The target is a transcriptional regulator from Rhodobacterales, possibly a single domain of the full protein. The binder is a nanobody, numbered sequentially along its chain rather than by an antibody scheme.

Target sequence: MPEEEPKVDVSSSGDDLLPILVIEELAKSNRPMSVNNVSKKLGIGEATLAGHFNALAEEGFIEVYGSPTTFVVSKRLATLATDVLAE

Starting nanobody: QVQLVESGGGLVQAGGSLRLSCAASGSVSSLTVMGWYRQAPGKQRELVAAITPLGITQYADSVKGRFTISRDNAKNTVYLQMNSLKPGDTAVYYCNLHQKGGGEWIRYWGQGTQVTVSS

The site centres on a helical stretch from target L17 to K28, together with helical residues from L77 to L85, the region around L42, and the acidic N-terminal segment. All structures here are models, and every verdict on binding is computed from them rather than measured.

Each step makes mutations in the parent, the best nanobody so far. The first parent is the starting design, which the model cannot place on the target with confidence.

Problem: Judge the K100R variant, changed in CDR3. Does predicted binding drop?

Solution: Yes, it drops. Arginine keeps the positive charge and offers more hydrogen-bond donors, but neither design docks convincingly, so contacts cannot explain the loss. The parent stays.

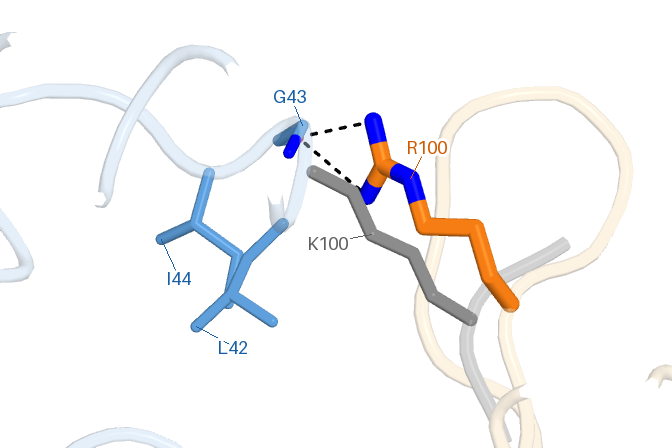
K100R near target L42, G43 and I44, with the old binder laid onto the new pose; in close-ups, the old side chain is gray, the new one orange and target residues blue. Dashes in these pictures mark polar contacts in a single prediction; the text counts only contacts that most of the models share.

Problem: Is P53N and I56L in CDR2, with K100T and R107K in CDR3, an upgrade?

Solution: No, a predicted downgrade. The set frees a backbone from proline's constraint and removes a positive charge, but the pose remains uncertain and no cause can be singled out.

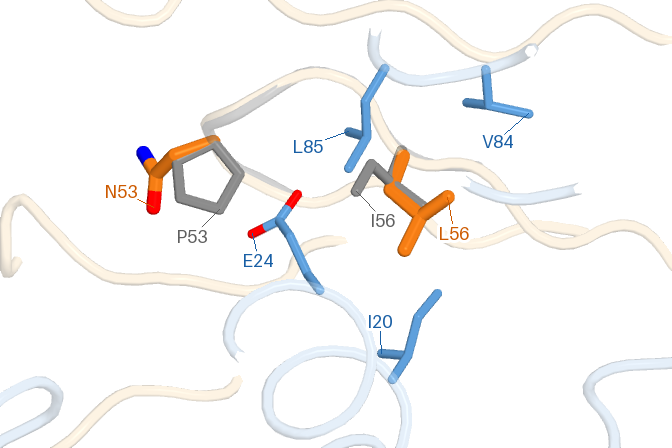
I56L and P53N near target I20, E24, V84 and L85, with the old binder laid onto the new pose.

Problem: Up, down or flat: how does V33M in CDR1, with T52K in CDR2, affect binding?

Solution: Down, by prediction. Short, branched side chains become long, flexible ones, again with no reliable interface to interpret. The starting design remains the parent.

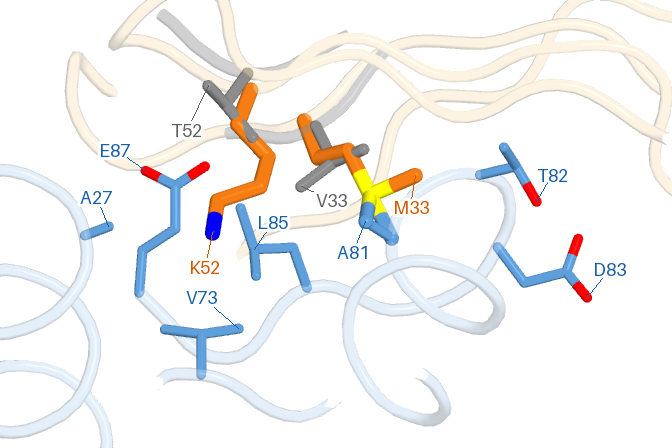
V33M and T52K with target A27, A81, L85 and E87, the old binder laid onto the new pose.

Problem: Is L31I in CDR1, with I56F in CDR2, harmful or helpful to the complex?

Solution: Helpful, the model predicts, and a credible pose appears. The binder's F56 lies against target I23, E24, A27, L77 and A81, while its I31 only grazes target K28. A broad, nonpolar ring suits this mostly hydrophobic patch between helices, making F56 the likelier contributor, though the mutations are not tested apart. Both are carried forward.

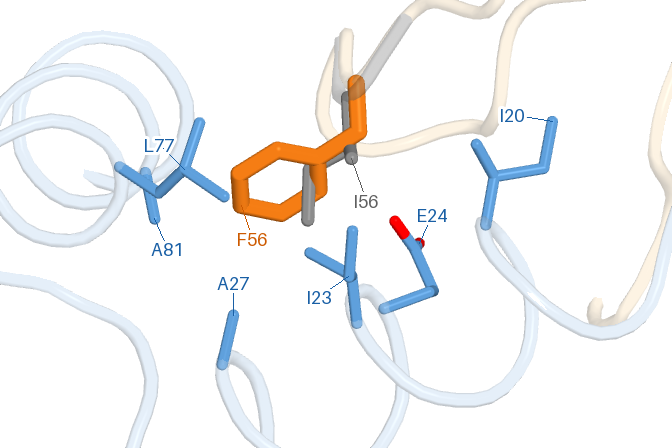
I56F among target I20, I23, E24, A27, L77 and A81.

Problem: How would H98F, in CDR3, change the interaction?

Solution: It would strengthen it, according to the model. Histidine rests on target G14 and L17; phenylalanine keeps these and reaches L21. A nonpolar ring probably suits the leucines better than a polar one, enough to outweigh the lost contact between binder W109 and target K7. This variant becomes the parent.

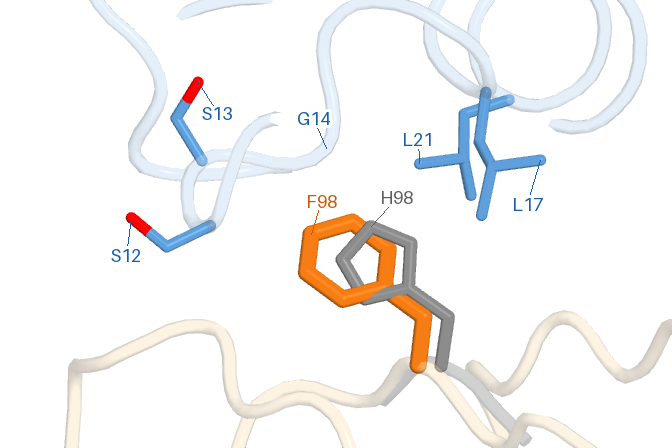
H98F beside target G14, L17 and L21.

Problem: Judge the variant with L54I and F56Y, both in CDR2. Does binding drop?

Solution: Yes, a drop is predicted. Binder residue 54 keeps its backbone hydrogen bond to target E24 but lets go of K28 and L85. Tyrosine at 56 loses target A81, and its hydroxyl may be unwelcome in this oily patch. Either change could be responsible, and neither is kept.

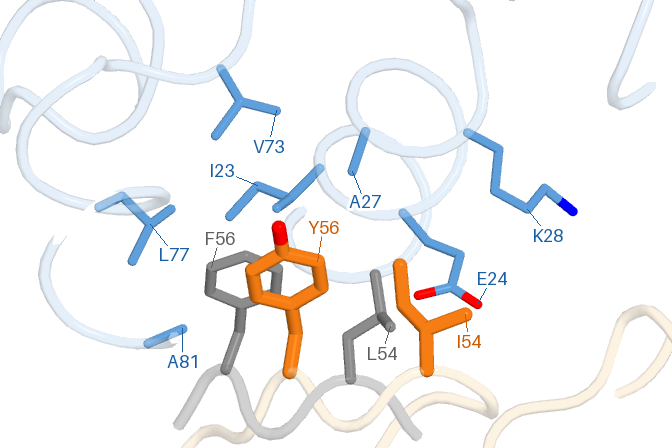
F56Y and L54I near target I23, E24, A27, K28, L77 and A81.

Problem: Is P53H and L54N in CDR2, with W105F and R107I in CDR3, an upgrade?

Solution: No, a large predicted downgrade, with no dependable pose. In the parent, L54 covers target E24, K28 and L85, W105 lies on target L21, L42 and I44, and R107 forms a salt bridge with target D16. A polar asparagine, a smaller ring and a lost charge plausibly undermine several anchors at once.

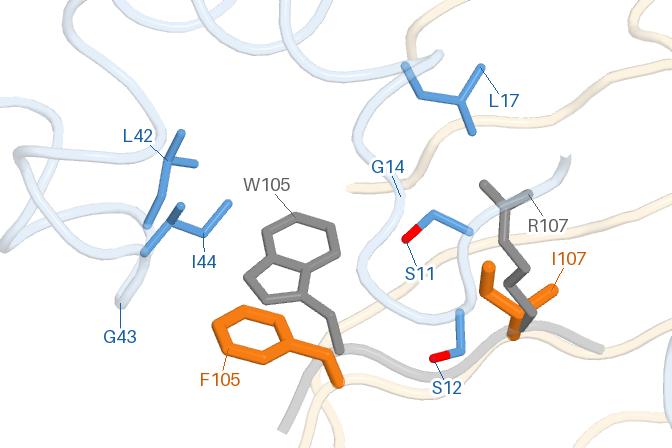
W105F and R107I near target G14, L17, L42 and I44, with the variant laid onto the parent's pose.

Problem: Up, down or flat: what does T57F in CDR2, with W105Y in CDR3, do to binding?

Solution: Down, in the prediction. Binder residue 57 merely brushes target I20 either way. Tyrosine at 105 preserves the hydrogen bond to the backbone of target L42 and the packing on L42 and I44, but no longer reaches L21. Tryptophan's larger ring may be what spans that gap. New contact between binder V33 and target I20 does not rescue the variant.

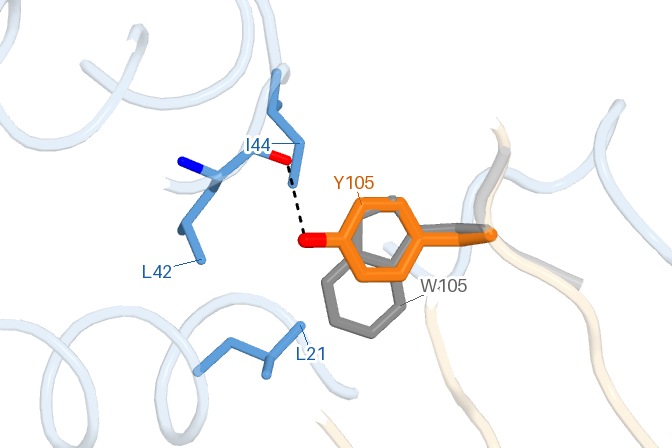
W105Y beside target L21, L42 and I44.

Problem: Is L54P, in CDR2, harmful or helpful?

Solution: Harmful, and by a large predicted margin. Proline still touches target E24 and L85, but the backbone hydrogen bond to E24 disappears, as does contact with K28. Binder T52 also loses its hydrogen bond to E24, and binder F56 trades target L77 for I20, V84 and L85. Proline has no backbone NH to donate and restricts the loop's shape, which probably disrupts the grip on E24.

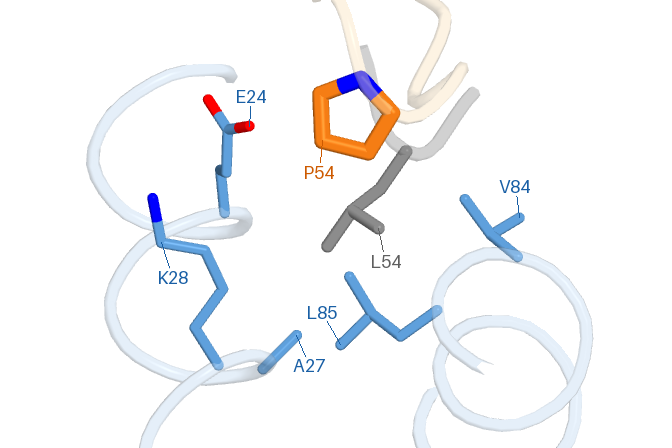
L54P near target E24, K28 and L85.

Problem: How would I31L in CDR1, Q58L in CDR2, and F98Y and W105M in CDR3 change the interaction?

Solution: They are expected to weaken it greatly, and the pose becomes unreliable. Leucine's side chain cannot replace the hydrogen bond from binder Q58 to the backbone of target D16. Tyrosine brings a hydroxyl toward the target's leucines, and methionine lacks tryptophan's broad ring. The blame cannot be divided.

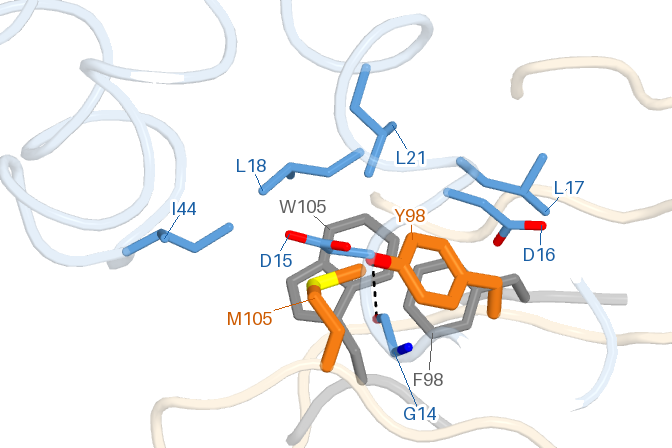
F98Y and W105M near target G14, L17, L21 and I44.

Problem: Judge the variant with L54I and W105L. Does binding drop?

Solution: Yes, it drops sharply in the model. Binder I54 holds target E24 and K28, exchanging L85 for A81 and V84. Binder L105 retains only target I44, losing L21, L42 and the hydrogen bond, so it is the stronger suspect. Elsewhere, binder F56 trades target A81 for I20, while binder Q58 slips off I20.

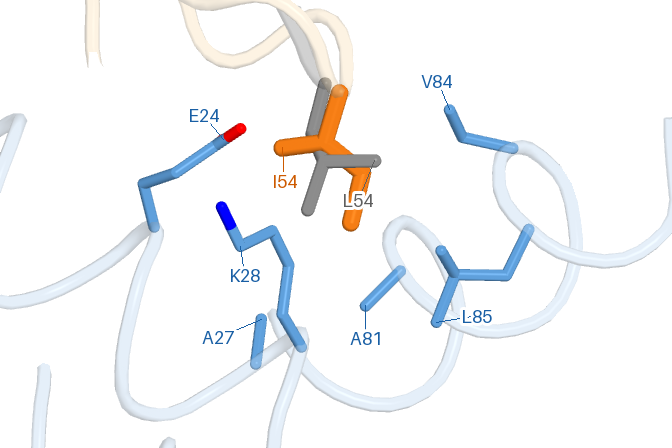
L54I among target E24, K28, A81 and V84.

Problem: Is T52S and L54I in CDR2, with F98Q and R107K in CDR3, an upgrade?

Solution: No, a steep predicted downgrade, and the pose shifts. Binder S52 still hydrogen-bonds to target E24 but no longer packs against it, while binder I54 adds target V84. Binder Q98 gives up target G14 and L21, hydrogen-bonding instead to the backbone of D15 and L17. Binder K107 touches target D16 without the salt bridge, and binder Y37 loses D16 altogether. The new contacts apparently cannot repay these losses, and the H98F design remains the parent.

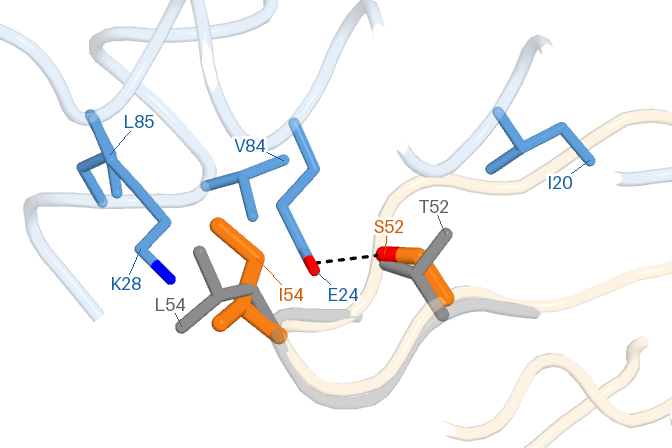
L54I and T52S near target I20, E24, K28, V84 and L85, with the old binder laid onto the new pose.

Problem: Up, down or flat: how does Q58K in CDR2, with K100R in CDR3, affect binding?

Solution: Up, by prediction, with a shift in pose. Binder K58 gives up glutamine's backbone hydrogen bond and its contact with target I20, but sets a positive charge against target D16. Binder R100 keeps lysine's packing on target L42 and adds a hydrogen bond to its backbone. The binder's S30 gains a backbone hydrogen bond to target K28 and its F56 gains I20, while its Y37 leaves D16 and its V33 leaves L17.

K100R alone hurt the starting design, so any benefit probably depends on its surroundings. Both mutations enter the parent.

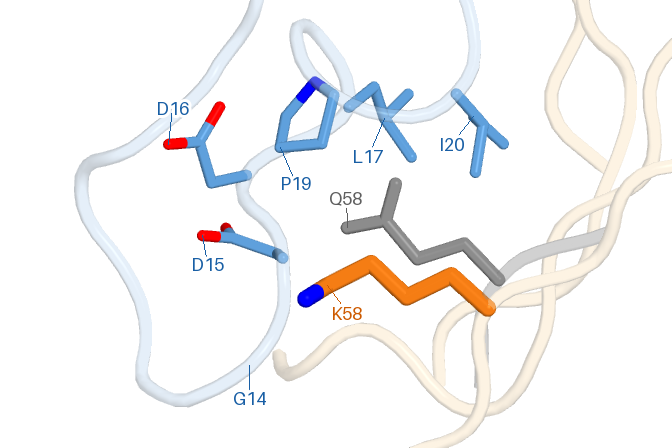
Q58K beside target D15, D16, L17 and I20.

Problem: Is V33L in CDR1, with L54I in CDR2, harmful or helpful?

Solution: Very harmful, the model predicts, and it can no longer settle on a pose. In the parent, V33 touches target L21, and L54 spreads over target E24, A27, K28, V84 and L85. Both replacements stay hydrophobic, and the contacts do not explain so large a loss.

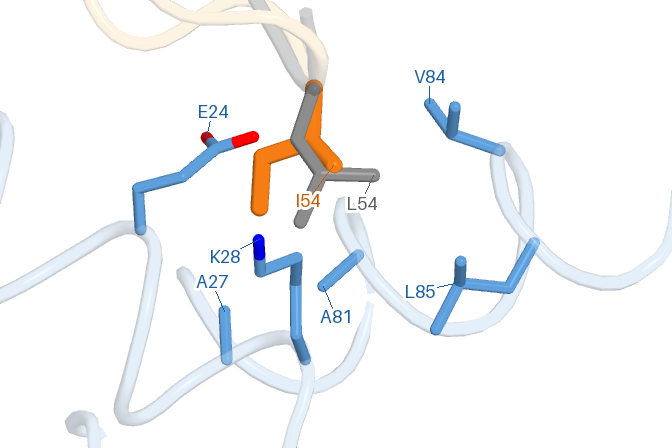
L54I near target E24, A27, K28, V84 and L85, with the variant laid onto the parent's pose.

Problem: How would T32S and V33L, neighbours in CDR1, change the interaction?

Solution: They would weaken it greatly in the model, again leaving the placement uncertain. The parent's T32 only skims target L21. Removing two beta-branched residues might alter the loop's shape, but the contacts offer no clear cause.

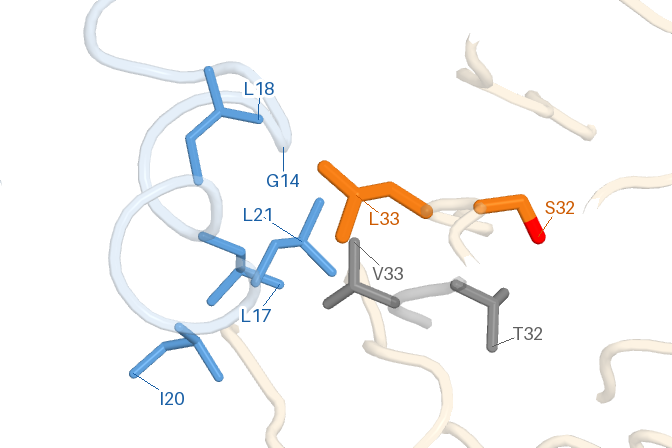
V33L and T32S near target L17, I20 and L21.

Problem: Judge the variant with T52Y in CDR2 and I106M in CDR3. Does binding drop?

Solution: Yes, predicted binding falls a long way, and no trustworthy pose remains. The parent's T52 fits against target I20 and E24 and hydrogen-bonds to E24, whereas its I106 hardly meets target P6. Crowding by the bulky tyrosine is the likelier explanation.

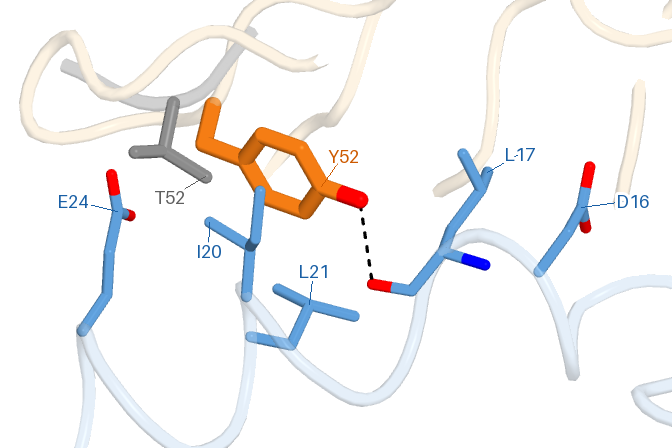
T52Y near target L17, I20, L21 and E24.

Problem: Is F56Y in CDR2, with G103S in CDR3, an upgrade?

Solution: No, a major predicted downgrade, without a reliable pose. The parent's F56 nestles among target I20, I23, E24, A27 and L77, where a hydroxyl may again be costly. Its G103 has no lasting target contact, though glycine's flexibility could matter to the loop. The parent stays.

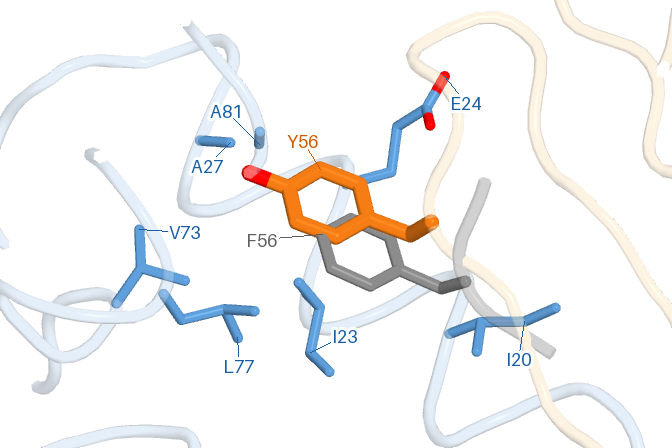
F56Y among target I20, I23, E24, A27 and L77.

Problem: Up, down or flat: how do T32S and V33L in CDR1, L54I in CDR2, and G101I in CDR3 affect binding?

Solution: Up, the model predicts. Binder L33 extends from target L21 to L17 and I20. Binder I54 keeps leucine's contacts, including the backbone hydrogen bond, and adds target A81. The binder's P53 now rests on target E24 and its K58 on L17, although its W105 loses packing on L42. Binder S32 still only grazes target L21, and binder I101 makes no consistent contact.

Wider hydrophobic coverage may explain the gain, yet V33L fared badly when paired with either T32S or L54I. Position 101 might reshape CDR3, or the other three might need one another; the contacts cannot decide. All four are kept.

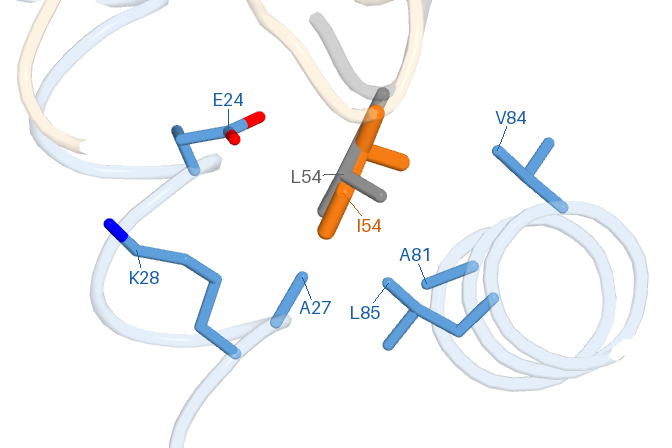
L54I among target E24, A27, K28, A81, V84 and L85.

This last variant is the best overall, with a confidently modelled interface and far better predicted binding than the start. It carries L31I, T32S, V33L, L54I, I56F, Q58K, H98F, K100R and G101I.

Final nanobody: QVQLVESGGGLVQAGGSLRLSCAASGSVSSISLMGWYRQAPGKQRELVAAITPIGFTKYADSVKGRFTISRDNAKNTVYLQMNSLKPGDTAVYYCNLFQRIGGEWIRYWGQGTQVTVSS

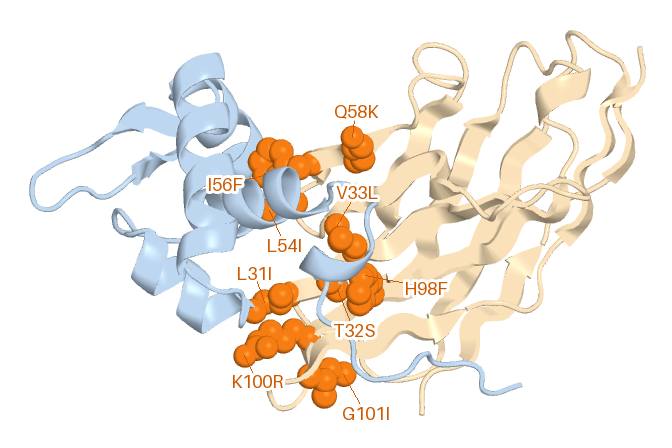
The whole final complex, with the target pale blue, the binder pale orange and side chains that differ from the start as orange spheres.

The predictions favor hydrophobic cover for the target's helices. Binder F56 takes the patch around target I23, A27 and L77, an aliphatic residue at 54 reaches target V84 and L85, and binder L33 covers target L17, I20 and L21. Phenylalanine is preferred to histidine at binder 98, where it finally rests on target V10. Binder W105 spans target D9, V10 and L21 while hydrogen-bonding to the L42 backbone.

Around this core, the models favor hydrogen-bond donors and positive charge. Target E24 is held by the binder's small T52 and the backbone of residue 54. In the final model, binder K58 and R107 form salt bridges with target D16 and E5, respectively, and binder R100 bonds to the backbone of target K41 and L42. The binder's framework residues Y37 and W109 add hydrogen bonds to target D15 and E5.

The clearest thing to avoid is proline at binder 54. Bulk at 52, tyrosine at 56, polar groups at 98 and smaller residues at 105 also accompany weaker predicted binding, though always alongside other mutations. Conservative swaps at 32, 33 and 54 are favored only in the full combination with G101I, so they are best judged together.